# Nanobody design against a Neoehrlichia frataxin-like domain protein

The target is a frataxin-like domain protein from Neoehrlichia.

Target sequence: MVKSLSISQFQNLACESLNSLLFLIENADYNNVLECDSYEGLIKIASEKNEYVISKHDFSMQIWVSSPLSGSVRFSYDSDLKIWCNEAGCNLVEFIKKEMHLLFNIVI

Starting nanobody, numbered sequentially rather than by an antibody scheme: QVQLQESGGGLVQAGGSLRLSCVASGRILSLVFNVWFRQAPGKERKFVAAIFLKMTDYAESVKGRFTISRDNAKNTVHLQMNSLKPEDTAVYYCHSEDFVSRKDYWGKGTQVTVSS

Predicted complex (target, then binder):
């Protein structure tokens, strides 16, 4: 059971989390195999064959991931654990770390 | 300037179906988060369904009965509403958030009335 966030708290946490995630991915992409684009509340991570879109969605208070491996995956903030969790209990950062390794051989 | 226009509302018997459309005029939007909301008389506006790229989400009360979709060539979002119930009676609003321009847009709404 996750505690309720205000919309303002969600917006700040989501944007901070997306920015931190982008920073981790860009720092780990030593060979520059990814093209990364950032917008307010959305990041795109692309190669020749694969594209991720990670975005905040205010009305559900979730982060949504469009993954070429996993399809649509949605994460809600768990205030007790202070992480973004999907329905399977996997956190957002570990989900992205695993897929960056599997698709691009990038170790975050 | 982008403008949204809803259509497809009306009166239908319980168990029936309606298909709502939301057409965006103006420039074609590529990174757009689209949401349907509804507002019953005397109540607050509530989330119904959302679509972004190929990702969708639904309010629990409409899962399995409503389907949101998008036709990018026509800059149109649809809401297919099946197995309608009287509690689905509301004005339905289309909303678009464009991540490129950071602007959002609202339609004027279309009335859906489900008779028992």

However plausible they look, the structures and binding effects described here are computed, and none has been measured.

## CDR3 and CDR2 around target Leu42

Round 1 makes the change Phe99Tyr in the nanobody's CDR3, where the phenylalanine rests against target Leu42. The variant ranks about level with the starting design, which remains the incumbent, the best design so far. Tyr99 keeps the Leu42 contact, packs against and hydrogen-bonds to target His57, and forms a hydrogen bond with the backbone of target Lys56. These bonds may only repay the cost of taking the hydroxyl out of water.

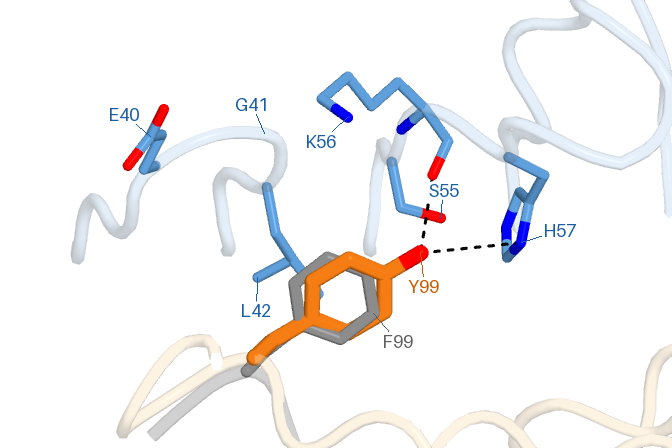
Phe99Tyr is shown with the old side chain in gray, the new one in orange, and target residues including Leu42, Lys56 and His57 in blue. These views use one predicted model apiece and draw its polar contacts as dashes; the text goes by what most predictions agree on, which may be fewer bonds.

Round 2 pairs Leu31Ile in CDR1 with Phe52Thr in CDR2. Leu31 touches target Tyr39, while Phe52 lies across target Leu42, Val53, His57 and Trp64, all on strands. Predicted affinity is far lower, and both changes are dropped. The complex cannot be modelled reliably, so its new contacts are unknown. A small polar threonine probably cannot cover the surface that the ring did, although the isoleucine may share the blame.

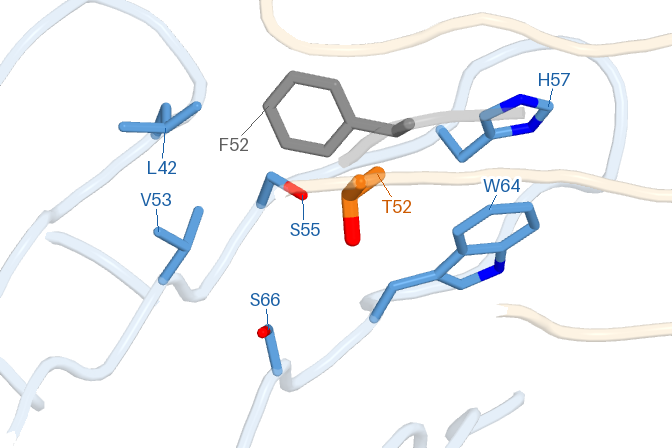
Phe52Thr is shown among target Leu42, Val53, His57 and Trp64.

## CDR1 and the interface rim

Round 3 makes two CDR1 changes, Leu29Ser and Phe33Glu. Leu29 has no lasting contact with the target, whereas Phe33 sits against target His57 and Trp64. The pair is predicted to strengthen binding greatly, and this design becomes the incumbent.

Ser29 also stays clear of the target, and Glu33 trades the aromatic packing for a hydrogen bond to His57. Elsewhere, binder Leu31 gains contact with target Val53, and binder Phe99 with target Gly41. A carboxylate is a good partner for a histidine NH, and removing the ring may let neighboring residues settle closer. Position 33 offers the more direct explanation, but this round does not separate the two changes.

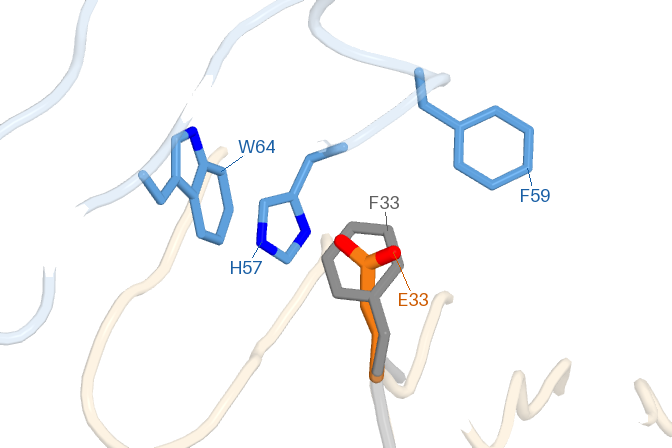
Phe33Glu is shown beside target His57, Phe59 and Trp64.

Round 4 combines Leu53Glu in CDR2 with Arg102Ala in CDR3. Leu53 leans on target Val53, and Arg102 lies against target Glu40 in a salt bridge. Together the changes are predicted to be harmless but bring no gain, so the incumbent stays. Glu53 only grazes target Ser66, and Ala102 makes no persistent contact. Either the lost interactions are worth little, as is common for exposed salt bridges, or the two changes offset each other.

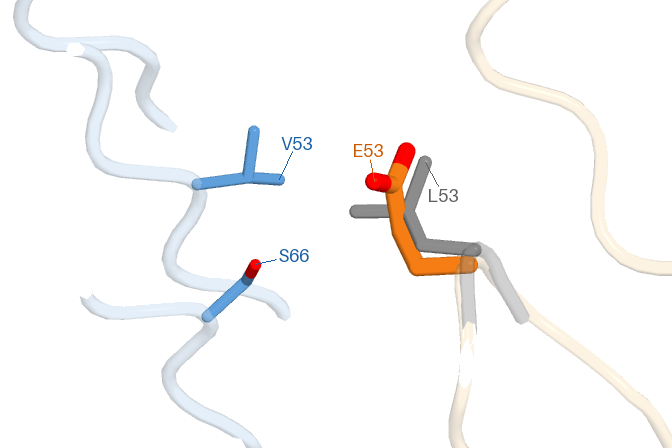
Leu53Glu is shown with target Val53 and Ser66.

Round 5 tries Leu31Tyr in CDR1, where the leucine now touches target Leu42 and Val53. The variant ranks better and is carried forward. Tyr31 packs against target Tyr39 and Leu42, suggesting that a broad ring suits this mixed aromatic and aliphatic patch. Contacts also shift around target Phe59, which leaves binder Phe37 and meets binder Glu33, Ala50 and Asp57. Some of the benefit may therefore come from how the whole nanobody sits.

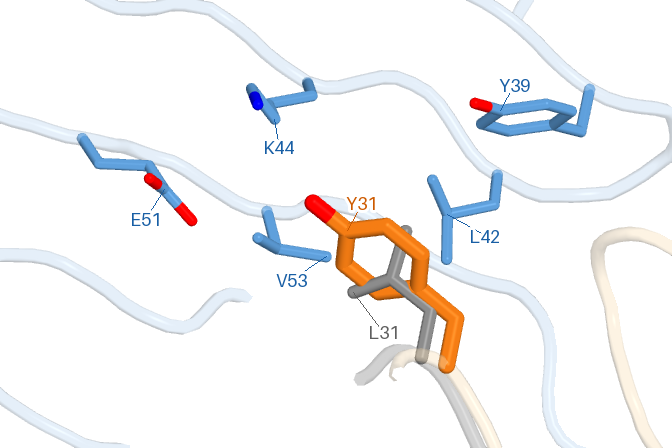
Leu31Tyr is shown near target Tyr39, Leu42, Glu51 and Val53.

## CDR2 across the target's strands

Round 6 introduces Met55Leu and Asp57Tyr. Met55 stretches along target Trp64, Val65, Ser66 and Ser72. Asp57 touches target Phe59 and Trp64 and forms a salt bridge with target Arg74. The combination is predicted to be very harmful and is discarded.

Leu55 keeps Trp64 and Ser72 and reaches Arg74, but loses Val65 and Ser66. Tyr57 lies against target Phe59, Ser60 and Trp64 with no salt bridge. Binder Tyr31 gains a hydrogen bond to target Glu51, which does not rescue the design. The missing charge pair and a poorer fit of the branched leucine are both plausible causes.

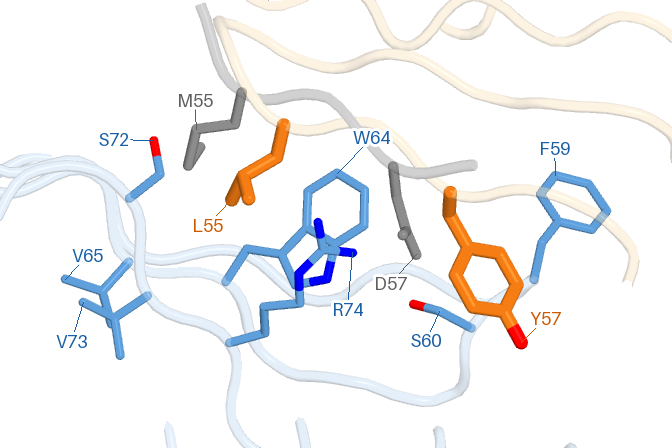
Met55Leu and Asp57Tyr are shown with target Phe59, Trp64, Ser72 and Arg74.

Round 7 tests Phe52Gln with Leu53Met. In the incumbent, Phe52 spans target Leu42, Val53, His57 and Trp64, and Leu53 adds its own contact with Val53. The variant ranks far worse, and neither change is kept. No dependable bound arrangement emerges. As in round 2, a polar residue replaces the ring over a largely nonpolar patch, which may explain the loss, but a second change again clouds the attribution.

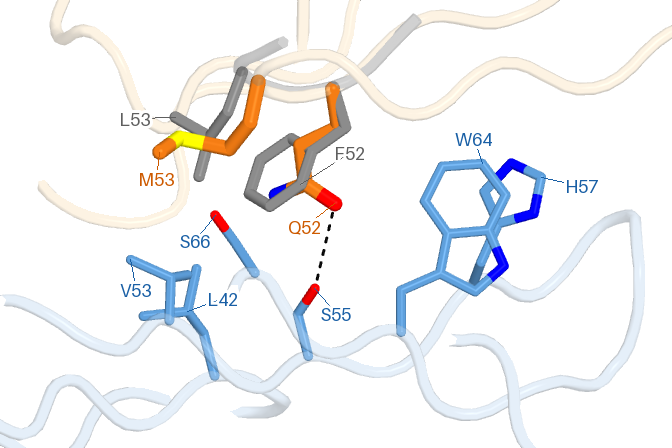
Phe52Gln and Leu53Met are shown among target Leu42, Val53, His57 and Trp64.

Round 8 makes Phe52Leu alone, putting an aliphatic side chain in place of the ring that reaches from target Leu42 to Trp64. This is predicted to diminish binding sharply, so Phe52 stays. Leu52 makes only glancing contact with target Leu42 and Ser55. Binder Tyr31 finds a hydrogen bond to target Lys44, but target Phe59 slips from binder Glu33, Ala50 and Asp57 back to Phe37. Hydrophobicity alone seems insufficient here, and the reach and flat face of the ring probably matter.

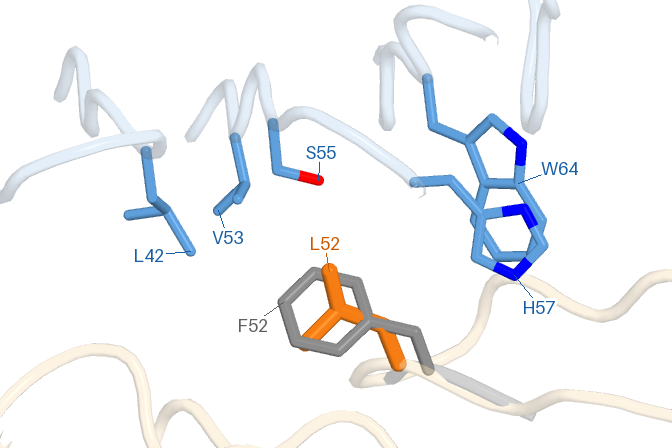
Phe52Leu is shown with target Leu42, Val53, Ser55, His57 and Trp64.

Round 9 makes the single change Asp57Ile, at the residue that touches target Phe59 and Trp64 and pairs with target Arg74. Predicted affinity is much lower, and the incumbent stands. Ile57 still packs against both aromatic residues but cannot form the salt bridge. Binder Phe99 also loses target His57, while binder Tyr31 gains target Val53. Since the local packing survives, the lost charge pair is the likeliest cause.

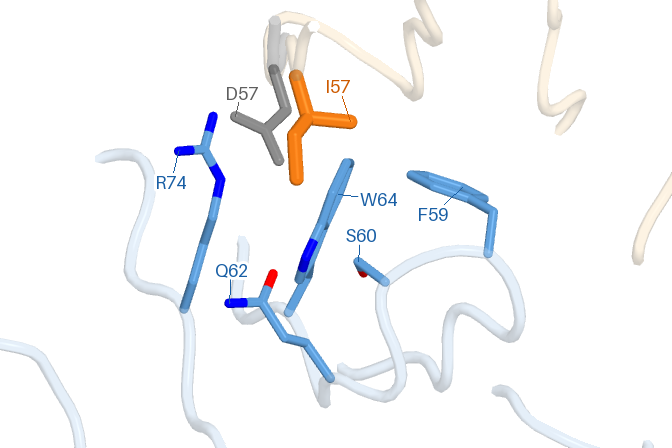
Asp57Ile is shown beside target Phe59, Trp64 and Arg74.

## The binder loops around target His57 and Trp64

Round 10 applies Phe99Tyr to the current incumbent, in which Phe99 contacts target Gly41, Leu42, Ser55 and His57. The change is predicted to weaken binding and is not adopted. Tyr99 keeps the first three partners and again hydrogen-bonds to the backbone of target Lys56, but loses His57. In round 1, tyrosine added a His57 contact, whereas here it removes one. That may be why the same change fares differently once the phenylalanine is better packed.

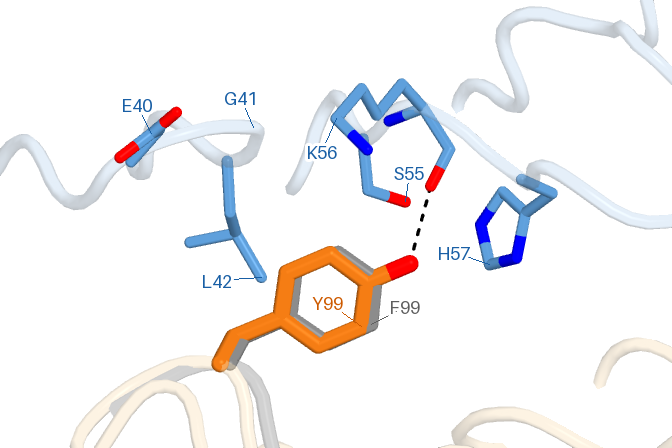
Phe99Tyr is shown with target Gly41, Leu42, Ser55, Lys56 and His57.

Round 11 tries Phe52Ile, at the CDR2 ring covering target Leu42, Val53, His57 and Trp64. It ranks far worse than the incumbent and is set aside. Ile52 retains only Trp64, and the contacts around target Phe59 rearrange as they do with leucine. Binder Tyr31 picks up target Lys44 and Glu51 without making up the loss. A short, branched side chain apparently cannot bridge this patch.

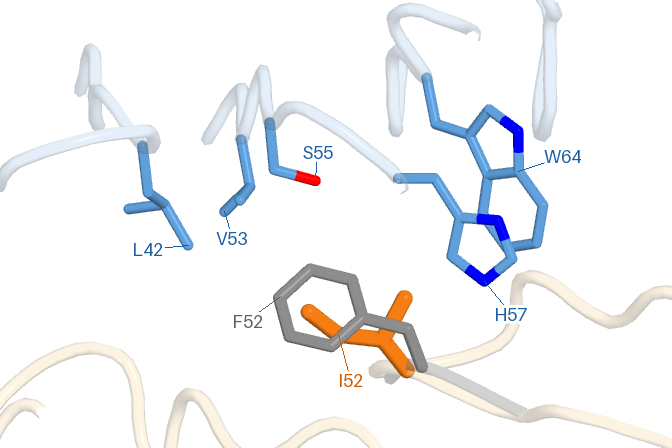
Phe52Ile is shown among target Leu42, Val53, His57 and Trp64.

Round 12 joins Tyr31Met to Asp57Tyr. Tyr31 rests on target Tyr39 and Leu42, and Asp57 holds its salt bridge to target Arg74 beside Phe59 and Trp64. The pair is predicted to weaken binding severely, leaving the incumbent in place. Met31 merely brushes target Leu42, Lys44 and Val53. Tyr57 spreads over target Phe59, Ser60, Gln62, Trp64 and Arg74, but offers the arginine no opposite charge. Broader packing may be a poor substitute for the salt bridge, though the lost ring at position 31 could also contribute.

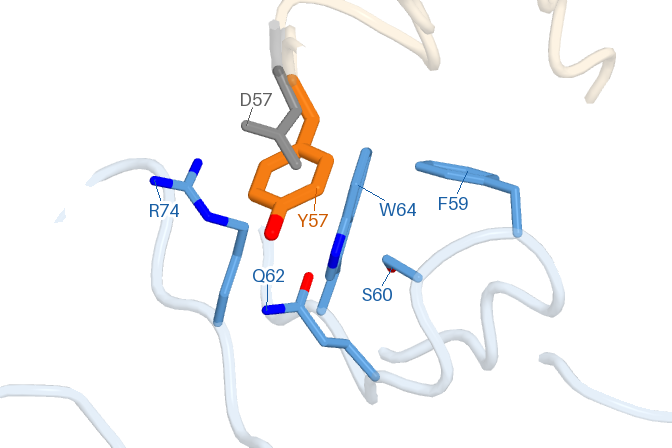
Asp57Tyr is shown with target Phe59, Ser60, Gln62, Trp64 and Arg74.

Round 13 makes Glu33Trp in CDR1, where the glutamate hydrogen-bonds to target His57 and touches target Phe59. The change is predicted to be highly harmful, and Glu33 is retained. Trp33 packs against target His57 and Trp64, as the original phenylalanine did, and the hydrogen bond disappears. Binder Phe52 also loses its contact with Trp64. A bulky ring here may both remove a useful polar interaction and compete with Phe52 for space.

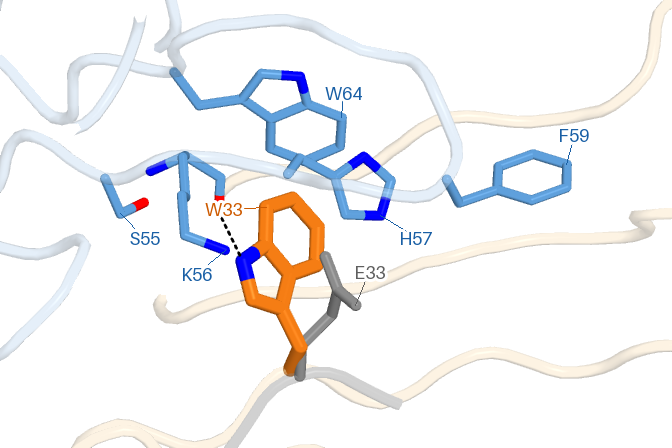
Glu33Trp is shown near target His57, Phe59 and Trp64.

Round 14 tests Phe99Trp in CDR3, at the ring lying against target Gly41, Leu42, Ser55 and His57. With tryptophan, predicted affinity is far lower, so the incumbent is unchanged. Trp99 keeps Gly41 and Leu42 and meets target Lys56, but gives up Ser55 and His57. The larger ring probably cannot sit where phenylalanine does, and it shares the loss of His57 with the tyrosine of round 10.

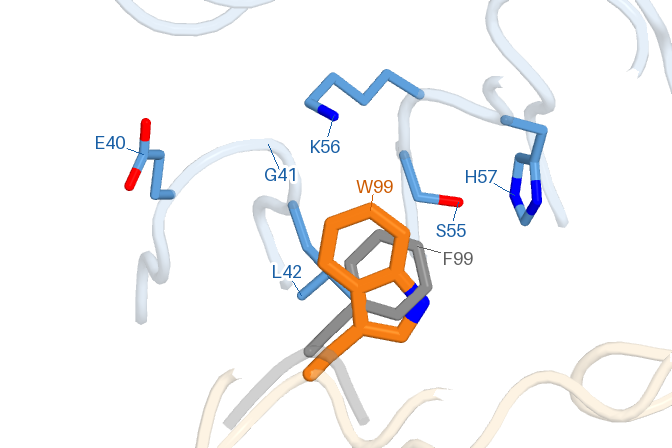
Phe99Trp is shown with target Gly41, Leu42, Ser55, Lys56 and His57.

## Charged residues around the interface

Round 15 makes two CDR3 changes, Glu97Arg and Arg102Gly. Glu97 sits near the like-charged target Asp58, and Arg102 forms a salt bridge with target Glu40. Together they are predicted to boost binding, and the variant becomes the incumbent.

Arg97 lightly touches Glu40, while Gly102 has no stable target contact. With so little new contact, the likely benefit is electrostatic: the repulsion from Asp58 is gone, and a positive charge remains near the acidic target loops. Round 4 also suggests that Arg102 is dispensable, but neither change is tested alone.

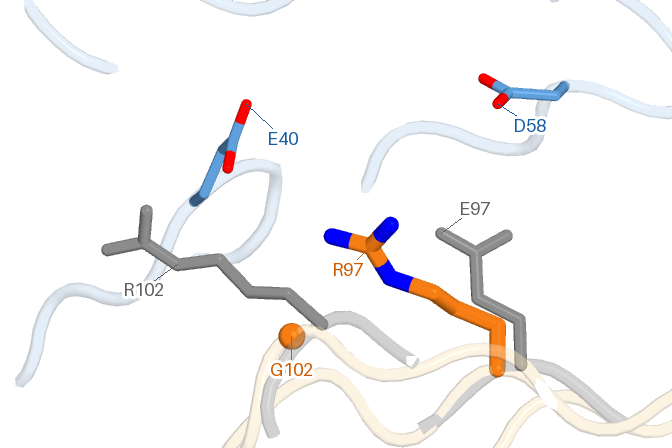
Glu97Arg and Arg102Gly are shown with target Glu40 and Asp58.

Round 16 combines Val35Lys in CDR1 with Asp57Leu in CDR2. Both old residues touch target Phe59, and Asp57 also meets target Trp64 and pairs with target Arg74. The result ranks much worse, and both changes are rejected. Lys35 and Leu57 preserve the packing partners, but the salt bridge is gone, as with every replacement tried at position 57. Placing a charged lysine against Phe59 may carry a further cost.

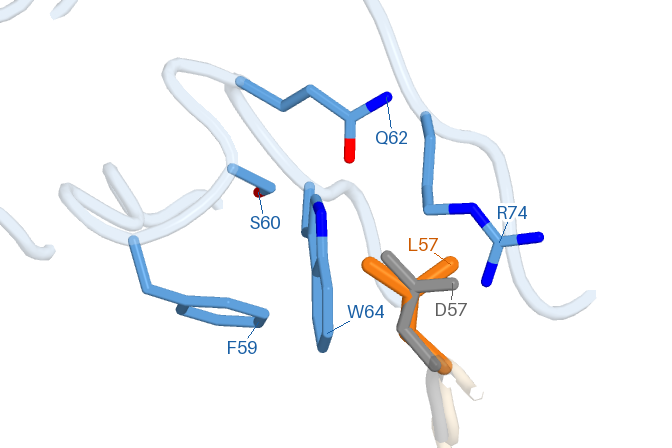
Asp57Leu is shown beside target Phe59, Trp64 and Arg74.

Round 17 pairs Tyr31Gly with Arg97Glu. In this incumbent, Tyr31 lies against target Leu42 and Val53 and hydrogen-bonds to target Glu51, while Arg97 just reaches target Glu40. The changes are predicted to diminish binding greatly and are not kept. Neither new residue holds a contact with the target. Binder Glu33 also loses its packing against target His57 and Phe59. Removing the ring and restoring a negative charge near acidic loops could each hurt, and their shares cannot be separated.

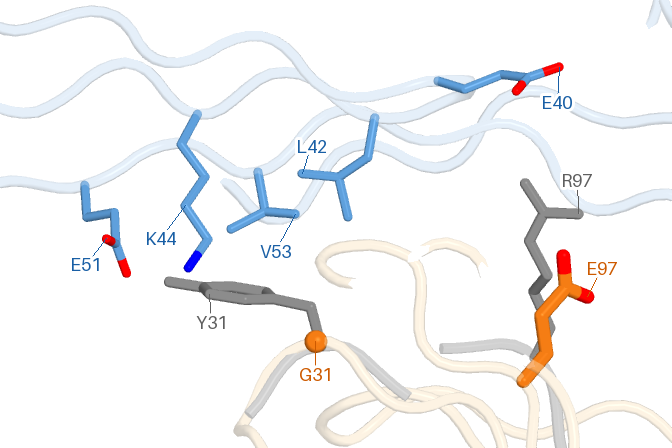
Tyr31Gly and Arg97Glu are shown with target Glu40, Leu42, Glu51 and Val53.

## The whole interface

The best design is the incumbent from round 15, which carries Leu29Ser, Leu31Tyr, Phe33Glu, Glu97Arg and Arg102Gly. It ranks far better than the starting nanobody, and its interface is predicted with confidence.

Final sequence: QVQLQESGGGLVQAGGSLRLSCVASGRISSYVENVWFRQAPGKERKFVAAIFLKMTDYAESVKGRFTISRDNAKNTVHLQMNSLKPEDTAVYYCHSRDFVSGKDYWGKGTQVTVSS

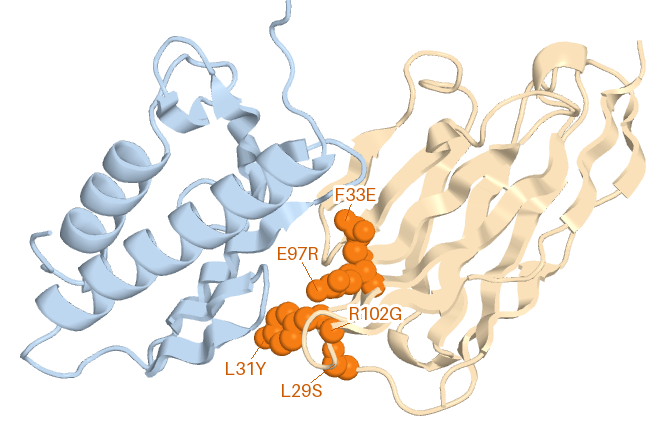
The final complex is shown with the target in pale blue, the binder in pale orange, and the side chains that differ from the start as orange spheres.

The predictions most clearly favor keeping two CDR2 residues. Phe52 covers target Leu42, Val53, His57 and Trp64, and neither leucine nor isoleucine can stand in for it. Asp57 supplies a negative charge for target Arg74. On the neighboring surface, they favor tyrosine at binder position 31 over target Leu42, glutamate at 33 as a hydrogen-bond partner for target His57, and phenylalanine at 99 against target Gly41, Leu42, Ser55 and His57.

Support is less direct elsewhere. Binder Val35, Phe47 and Ala50 give target Phe59 a nonpolar surround, and binder Met55 lies along target Trp64, Ser66 and Ser72, but none is tested in isolation. Arginine appears preferable to glutamate at binder position 97, while the salt bridge from 102 seems expendable.

The predictions disfavor smaller or polar residues at binder position 52, uncharged residues at 57, bulky aromatics at 33 and, in the improved interface, anything tried that is larger than phenylalanine at 99. They also caution against trading established packing for an extra hydrogen bond, since several variants gain one and still rank worse.